The antibody covers a face of the target built from helix, strand and loop. Acidic side chains sit close to nonpolar ones there, and an arginine lies near one edge. The target is a Halobacterial output domain-containing protein from Natrinema, possibly one domain of a longer chain. The binder is an antibody Fv. Every structure and every outcome below was computed, and no binding was measured in an assay.

Target sequence: MIVRQIEGSDSPSQTVLRAVATETNTPVLELEPLYDTIDPEALNTLVTGNGAVRVAFDYQDFTVTVDAERVVLE

Starting design, heavy (H:) and light (L:) chains: VH: EVQLVESGGGLVQPGGSLRLSCAASGFDIDPFGIHWVRQAPGKGLEWVAYIFIALSSTSYADSVKGRFTISADTSKNTAYLQMNSLRAEDTAVYYCARANLLSFLTRDGGGAGFFNYWGQGTLVTVSS VL: DIQMTQSPSSLSASVGDRVTITCRASQSISNKLAWYQQKPGKAPKLLIYSASRLRSGVPSRFSGSRSGTDFTLTISSLQPEDFATYYCQQYNSLPATFGQGTKVEIK

Predicted starting complex, target first:
């Protein structure tokens, strides 16, 4: 279980990409496009506009859970 | 470990009702899309329904629309399929499954996702 | 709805054979195709997603490919544990739709 806080200037979707890139030792540009799984702007809008909403999906063999504060990789 | 366990299947007469349960463990169901998929004996797989609890978003196959209702109770970590006005063609093993993505966050709002986690299934037989 | 036409409906093969199963989508689904293996009395098990990506833990003898709306599952060297029914599934659009299945029997 890997937990990444969403830092001030980063979007939730950017935090997902950086967390996965770090854990897989893979440059972001070589990952599967996140857009093939979920719309990054829709993700960002949903979780930042609704602090109680958590969204989960599978990406790069992780189960990713996202809310307004953090990204969790399992 | 992620587990889904279906229950509530059985024998029911045409026109009857039955409620299936999908109890989840090892994860909270509310941030995921939960689906029901059925398989008639000796036949292929048919998608039935979908729920995303956080937004109360649901969708149904045309074959069950108006007769089946999907719901969930987060306090019990359980999804449900209420089946009314049952017909012989509803006879099947019913699986619940967790999808890899959320249908309403795809570009068209209609992505189904693929299913990495399935329950063991529960048999519903609709017969006179 | 997007129809998935799977062929053949059944086949018999020997251990060590190369087996090929195909699915055709009735319209473009991009790479949004999954392959499942199902053994009698069990739930389906995901093998491949995104047309060609192998799920973790699935043996490397399984592979998938895409050419337009035609998709192929290949088992490079059939093993005794591979007898099962295989299904393709498009996940581009709801309703999710499946091919009718291919039963693979070991001679």
């Amino acid at each position: 279980m890997i937990v990444r806080q969403i830092e001030g200037s980063d979007s939730p979707s950017q935090t997902v990409l950086r967390a996965v890139a770090t854990e897989t030792n893979t440059p972001v540009l070589e990952l599967e496009p996140l857009y093939d799984t979920i719309d990054p702007e829709a993700l960002n809008t949903l979780v930042t506009g609704n602090g109680a909403v958590r969204v989960a999906f599978d990406y790069q063999d992780f189960t990713v859970t996202v809310d307004a504060e953090r990204v969790v990789l399992e | 470990e992620v587990q889904l366990v279906e229950s509530g299947g059985g024998l029911v007469q045409p026109g009857g009702s039955l409620r299936l349960s999908c109890a989840a463990s090892g994860f909270d169901i509310d941030p995921f899309g939960i689906h029901w998929v059925r398989q008639a004996p000796g036949k292929g797989l048919e998608w039935v329904a979908y729920i995303f609890i956080a937004l109360s978003s649901t969708s149904y196959a045309d074959s069950v629309k108006g007769r089946f209702t999907i719901s969930a109770d987060t306090s019990k970590n359980t999804a449900y399929l209420q089946m009314n006005s049952l017909r012989a063609e509803d006879t099947a093993v019913y699986y619940c499954a967790r999808a890899n993505l959320l249908s309403f966050l795809t570009r068209d709002g209609g992505g189904a996702g693929f299913f990495n986690y399935w329950g063991q299934g529960t048999l519903v037989t609709v017969s006179s | 709805d997007i129809q998935m036409t799977q062929s053949p409906s059944s086949l018999s093969a020997s251990v060590g054979d190369r087996v090929t199963i195909t699915c055709r989508a009735s319209q473009s689904i991009s790479n949004k195709l999954a392959w499942y293996q199902q053994k009698p009395g069990k739930a389906p098990k995901l093998l491949i997603y995104s047309a060609s990506r192998l799920r973790s833990g699935v043996p490397s003898r399984f592979s998938g490919s895409r050419s337009g709306t035609d998709f192929t599952l290949t088992i490079s060297s059939l093993q005794p544990e591979d007898f099962a029914t295989y299904y393709c599934q498009q996940y581009n659009s709801l309703p999710a739709t499946f091919g009718q299945g291919t039963k693979v029997e070991i001679k």

Residues were numbered sequentially along each chain, not by an antibody scheme.

In the starting model, CDR-H1 and CDR-H3 supplied most of the contacts. H:Asp28 and H:Asp30 formed salt bridges with target Arg54. H:Pro31 lay against target Arg54, Val55 and Ala56, with a backbone-to-backbone hydrogen bond to Ala56, and H:Phe32 covered Ala56 and Thr63. In CDR-H3, H:Arg98 paired with target Asp58 and hydrogen-bonded to Thr63, while H:Asn100 met Asp58 through its backbone. H:Leu101 touched target Thr37, H:Leu102 touched Val55, and H:Leu105 reached Ile38, Ala42, Leu46 and Val55. The light chain added a hydrogen bond from the L:Lys32 side chain to the backbone of target Asp36, one from L:Tyr49 to Asp61, and a salt bridge from L:Arg53 to Glu32.

## Design 1: H:P31S

This CDR-H1 substitution is expected to give a much weaker binder, and the parent sequence was kept. H:Pro31 had rested on target Arg54, Val55 and Ala56 and shared a backbone hydrogen bond with Ala56. With serine, the model did not settle on a reliable placement, so there were no new contacts to compare. Serine is smaller and more polar than proline, which may suit the nonpolar Val55 and Ala56 less well.

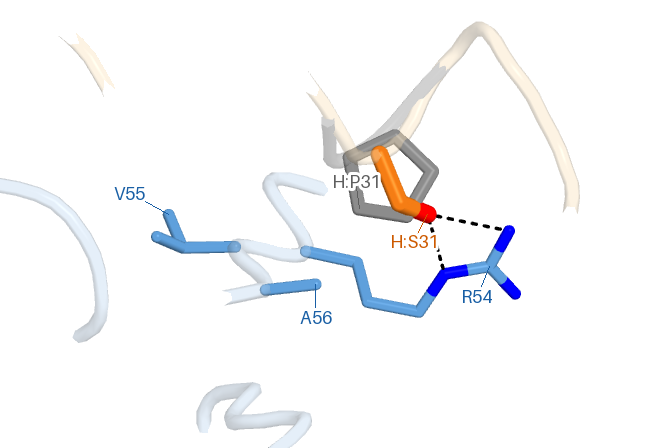
Close-up of H:P31S, old side chain gray and new one orange, with target Arg54, Val55 and Ala56 in blue. Throughout, dashed lines are the polar contacts of just the one model drawn; a bond that most other predictions lack is treated as absent in the text.

## Design 2: H:P31N

Asparagine at the same CDR-H1 position underperformed the parent sequence in silico by a wide margin and was not carried forward. The contacts at stake were again those with target Arg54, Val55 and Ala56, and again no dependable pose came out of the modelling. Asparagine is larger than serine but also polar, so a poor match to the nonpolar part of this patch remains a plausible reason.

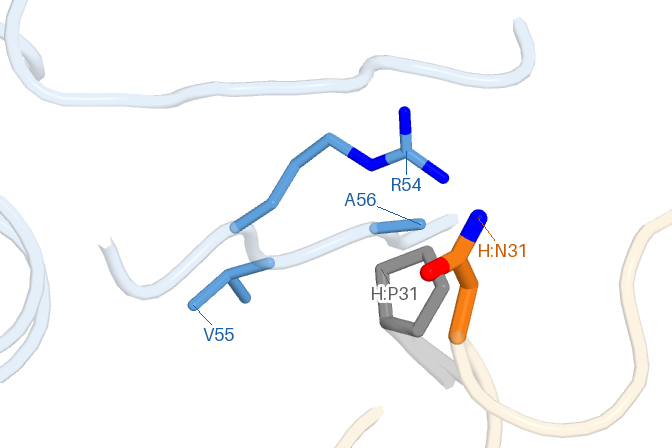
Close-up of H:P31N beside target Arg54, Val55 and Ala56.

## Design 3: L:Y49R

Replacing this light-chain framework tyrosine is predicted to improve binding, and L:Arg49 became part of the parent sequence. L:Tyr49 had hydrogen-bonded to target Asp61. L:Arg49 gave up that contact and formed a salt bridge with target Glu32, the residue already paired with L:Arg53. Elsewhere, the hydrogen bond from H:Arg98 to target Thr63 was lost. The likely benefit is one of charge: a basic side chain replaced a neutral one beside an acidic residue.

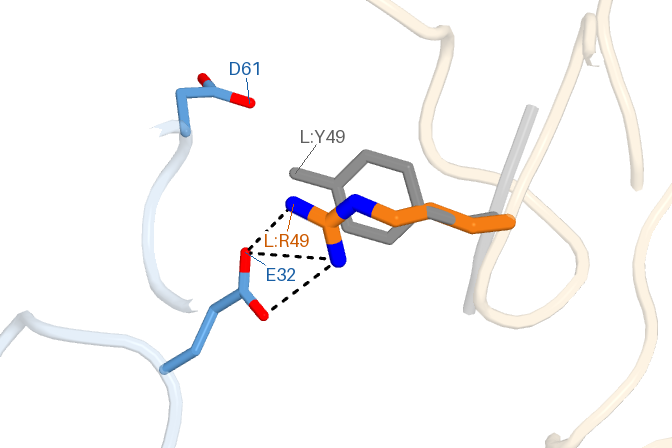
Close-up of L:Y49R with target Glu32 and Asp61.

## Design 4: H:D30S + H:L105K

Predicted binding was weaker for this pair, one substitution in CDR-H1 and one in CDR-H3, so the parent sequence stood. H:Asp30 made only slight contact with target Arg54 in the parent model, and H:Ser30 did much the same. The larger change was at position 105. H:Leu105 had covered target Ile38, Ala42, Leu46 and Val55 and held a backbone hydrogen bond to Asp39, whereas H:Lys105 kept no steady contact.

The whole pose also moved. H:Phe104 gained contact with target Ala42, and L:Asn31 gained a hydrogen bond to Asp36, but H:Phe32 lost Thr63 and H:Phe52 lost Val55. A charged lysine is probably a poor replacement for leucine in a largely nonpolar pocket, although the two substitutions were not tested apart.

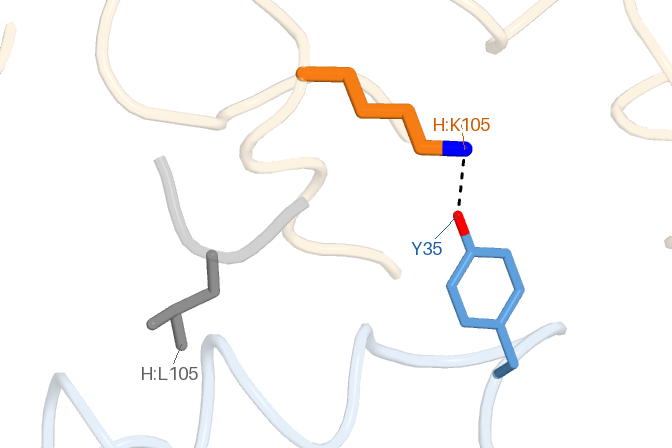
Close-up of H:L105K, with the old binder laid onto the new pose and target Tyr35 drawn.

## Design 5: H:L102I

This CDR-H3 substitution outperformed the parent sequence in silico, and H:Ile102 was carried forward. Leucine and isoleucine have the same size and nonpolar character, and both lay against target Val55. The only other recorded change was a loss, that of the contact between H:Phe52 and Val55. The contacts therefore do not explain the gain; they show only that isoleucine kept the nonpolar match.

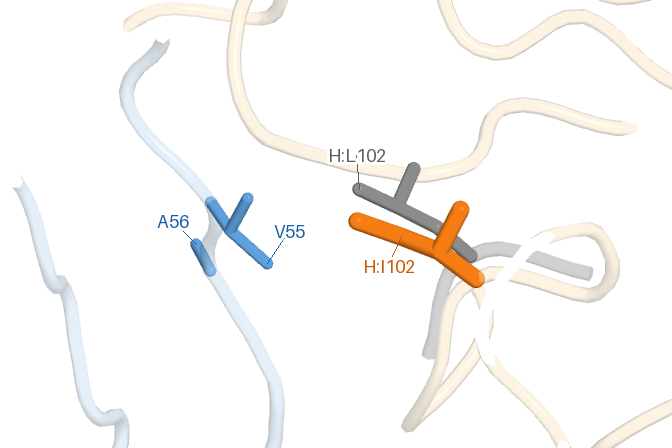
Close-up of H:L102I with target Val55 and Ala56.

## Design 6: H:I102K + L:R53Q

With one substitution in CDR-H3 and one in CDR-L2, this design is expected to be a far weaker binder, and neither change was kept. H:Ile102 had been set against target Val55; H:Lys102 left it and only grazed Thr37. L:Arg53 had formed a salt bridge with target Glu32, and L:Gln53 kept just a marginal contact there. Lysine put charge where a nonpolar side chain had been, and glutamine removed charge where it had been paired. Either could have been costly, and the result cannot be divided between them.

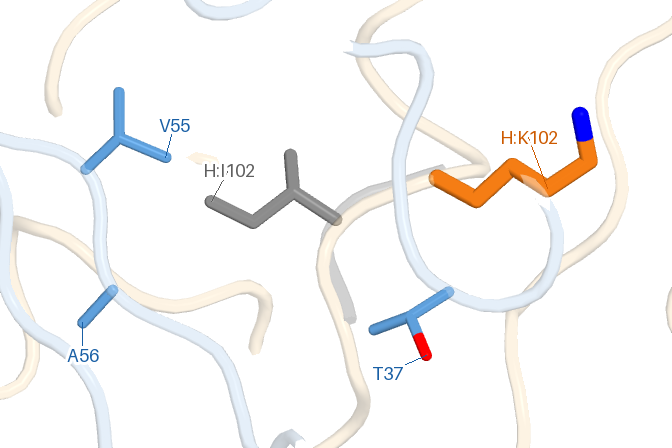
Close-up of H:I102K with target Thr37, Val55 and Ala56.

## Design 7: H:A54G + H:F104I

This combination of a CDR-H2 and a CDR-H3 substitution is predicted to improve binding, and both changes entered the parent sequence. Neither position was a major contact. H:Ala54 had lightly touched target Val53 and Arg54, and H:Gly54 kept only the touch on Val53. H:Phe104 had no steady contact, while H:Ile104 came lightly against Ala42 and Leu46.

The neighbors rearranged more. H:Phe52 regained target Val55, H:Leu101 moved from Thr37 to Ile38, and H:Leu105 exchanged Leu46 for Leu43. The gain may reflect this extra nonpolar contact, but it belongs to the pair, since neither substitution was modelled alone.

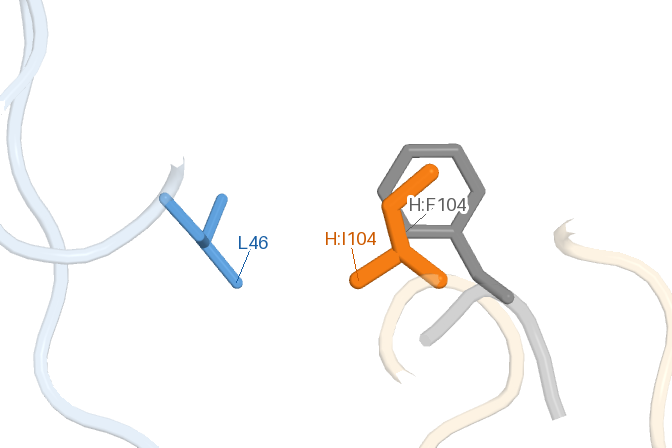
Close-up of H:F104I with target Leu46.

## Design 8: L:K32I

Predicted binding was weaker with isoleucine at this CDR-L1 position, and L:Lys32 was retained. The lysine side chain had hydrogen-bonded to the backbone of target Asp36. L:Ile32 made no steady contact with the target. A nonpolar side chain cannot form that hydrogen bond, which probably accounts for at least part of the loss.

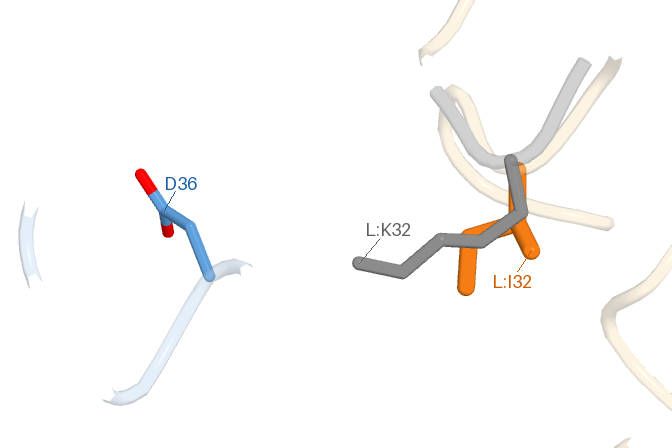
Close-up of L:K32I with target Asp36.

## Design 9: H:N100M

Methionine at this CDR-H3 position underperformed the parent sequence by a large margin in silico, and H:Asn100 stayed. Yet the listed contacts were the same before and after: each residue lay against target Asp58 and formed a backbone-to-backbone hydrogen bond with it. The contacts give no reason for the drop.

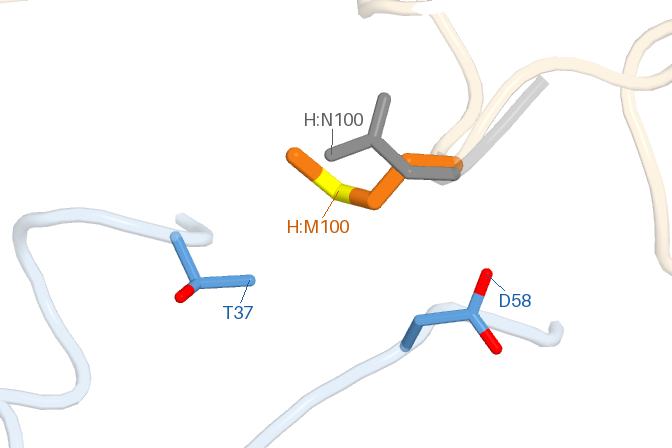
Close-up of H:N100M with target Thr37 and Asp58.

## Design 10: H:G111V + L:K32R

This pairing of a CDR-H3 and a CDR-L1 substitution is expected to bind far more weakly than the parent sequence, which was left unchanged. Position H:111 had no steady target contact as glycine or as valine. At L:32, the lysine hydrogen bond to the backbone of target Asp36 disappeared, and L:Arg32 made only slight contact with Tyr35. H:Phe52 also lost Val53. Arginine kept the positive charge, so charge alone may not replace the lysine contact, but the effect of H:Val111 was not isolated.

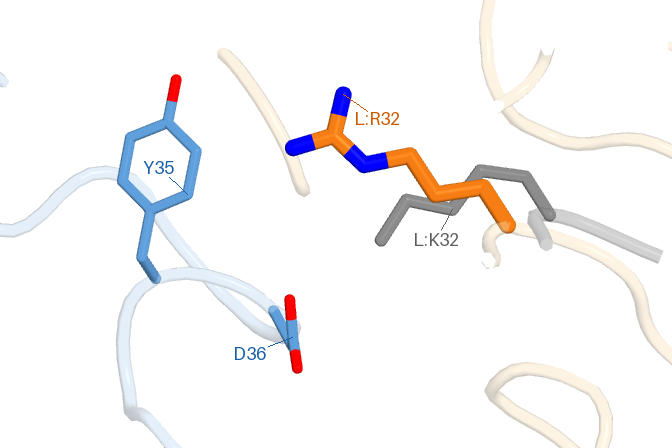
Close-up of L:K32R with target Tyr35 and Asp36.

## Design 11: H:R98A + H:L105T

Two CDR-H3 substitutions together are predicted to impair binding severely, and neither was adopted. H:Arg98 had formed a salt bridge with target Asp58. H:Leu105 had rested on Ile38, Leu43 and Val55, with a backbone hydrogen bond to Asp39. The model offered no trustworthy pose for the double variant. Alanine cannot pair with an acid, and threonine is smaller and more polar than leucine, so both changes may have contributed.

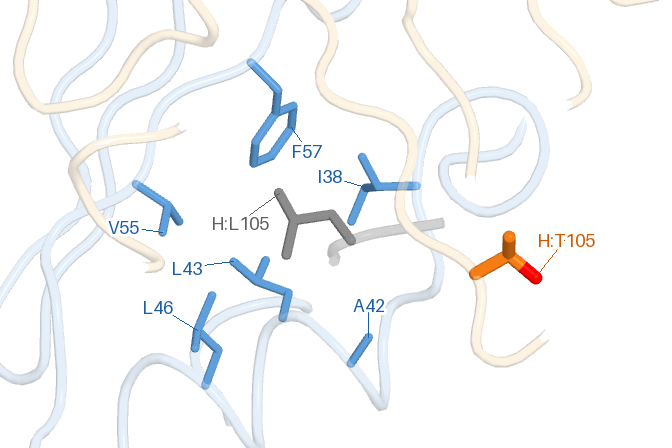
Close-up of H:L105T, laid onto the earlier design's pose, with target Ile38, Ala42, Leu43, Leu46, Val55 and Phe57.

## Design 12: H:R98N

Asparagine at H:98, this time as a single substitution, is expected to make a much weaker binder, so H:Arg98 remained. The salt bridge with target Asp58 was lost, and H:Asn98 had no steady contact of its own. Contacts from H:Phe52 to Val53 and from H:Leu101 to Ile38 went as well. The simplest inference is that a neutral side chain cannot replace a positive one opposite Asp58.

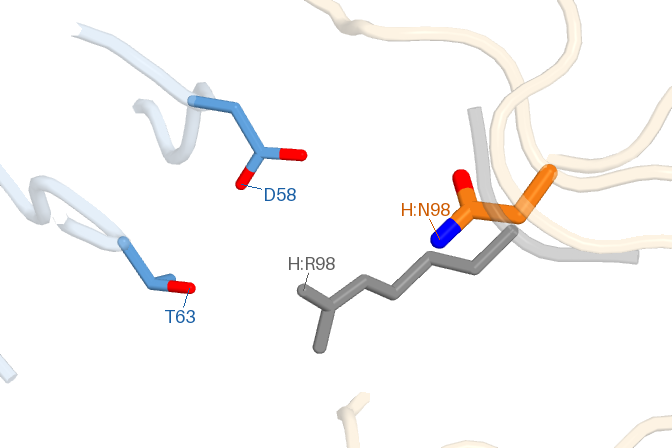
Close-up of H:R98N with target Asp58 and Thr63.

## Design 13: H:D28Y

Exchanging this CDR-H1 aspartate for tyrosine left predicted binding about level with the parent sequence, and the substitution was not carried forward. H:Asp28 had formed a salt bridge with target Arg54, but H:Tyr28 made no steady contact. The contact between H:Phe52 and Val53 was also lost. This salt bridge therefore seems to contribute little to the prediction.

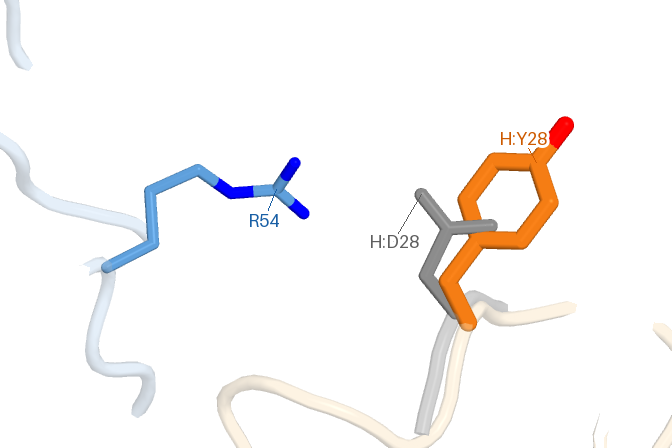
Close-up of H:D28Y with target Arg54.

## Design 14: H:P31V + H:R98H

Joining a CDR-H1 substitution to one in CDR-H3 gave far weaker predicted binding, and the parent sequence was kept. H:Val31 preserved most of what proline had done, including contact with target Arg54, Val55 and Ala56 and the backbone hydrogen bond to Ala56, but it lost Thr65. H:His98 only brushed Asp58, where H:Arg98 had formed a salt bridge. H:Phe32 and H:Leu105 both gained contact with Phe57, without rescuing the design. The weakened pairing with Asp58 is a likely contributor, though valine's share is unknown.

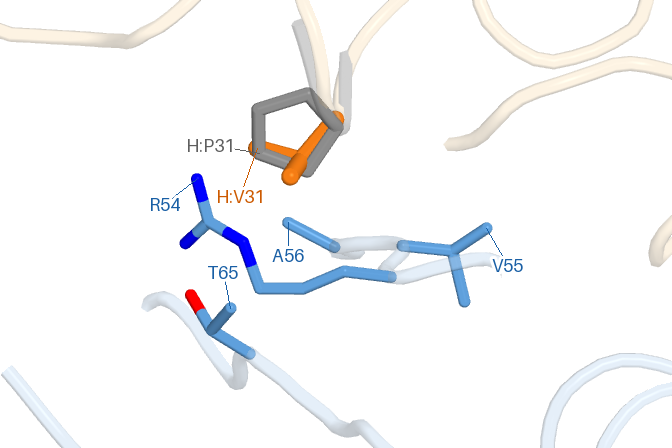
Close-up of H:P31V with target Arg54, Val55, Ala56 and Thr65.

## Design 15: H:F32L + H:N100A

This design, changed in CDR-H1 and CDR-H3, fell far below the parent sequence in silico, and neither substitution was kept. H:Phe32 had covered target Ala56 and Thr63; H:Leu32 held on to Ala56 alone. H:Ala100 retained both the contact and the backbone hydrogen bond with Asp58. H:Leu101 lost Ile38. Leucine lacks the aromatic ring of phenylalanine, which may explain the reduced coverage, but the drop cannot be assigned to either position.

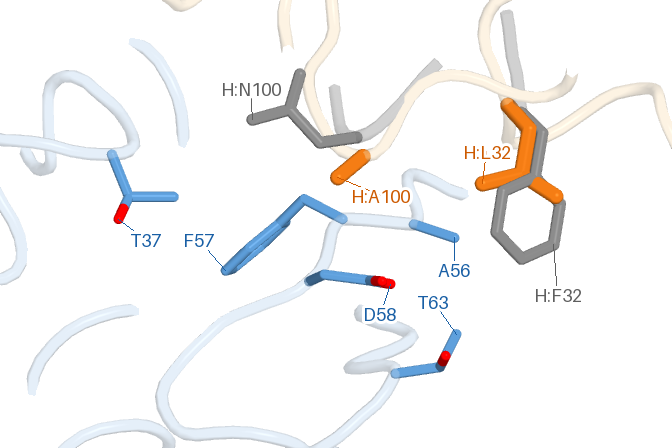
Close-up of H:F32L + H:N100A with target Thr37, Ala56, Phe57, Asp58 and Thr63.

## The resulting design

The best design overall carried L:Y49R, H:L102I, H:A54G and H:F104I, and it is predicted to bind far more strongly than the starting design. Its modelled interface was confident.

Final design, heavy and light chains: VH: EVQLVESGGGLVQPGGSLRLSCAASGFDIDPFGIHWVRQAPGKGLEWVAYIFIGLSSTSYADSVKGRFTISADTSKNTAYLQMNSLRAEDTAVYYCARANLISILTRDGGGAGFFNYWGQGTLVTVSS VL: DIQMTQSPSSLSASVGDRVTITCRASQSISNKLAWYQQKPGKAPKLLIRSASRLRSGVPSRFSGSRSGTDFTLTISSLQPEDFATYYCQQYNSLPATFGQGTKVEIK

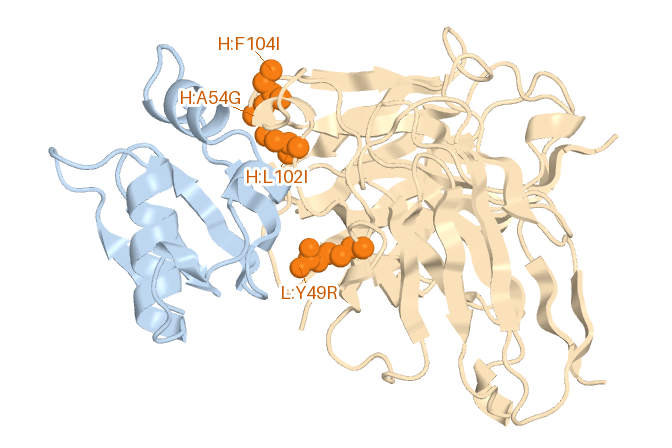
The whole final complex, target pale blue and binder pale orange, with the side chains that differ from the start as orange spheres.

## What this target wants from a binder

The predictions favor a CDR-H3 that joins one positive charge to a nonpolar surface. Arginine at H:98, opposite target Asp58, has the clearest support, since asparagine alone was costly and no design lacking the arginine did well. Leucine or isoleucine suits H:102 against Val55. A nonpolar residue also appears to suit H:105, near Ile38, Leu43 and Val55, although lysine and threonine were tried there only alongside other changes.

In CDR-H1, proline is favored at H:31, where serine and asparagine both failed badly in the predictions; valine remains unresolved. Phenylalanine at H:32 is best kept, with less certainty. The aspartate at H:28 looks dispensable. Asparagine is favored at H:100, for reasons the contacts do not reveal.

On the light chain, the predictions favor arginine at L:49 facing Glu32 and lysine at L:32 reaching the backbone of Asp36. Arginine at L:53, also beside Glu32, is a sensible choice, but its loss was never tested alone. The changes to avoid are polar replacements at H:31, loss of the positive charge at H:98 and, more tentatively, lysine among the nonpolar contacts of CDR-H3.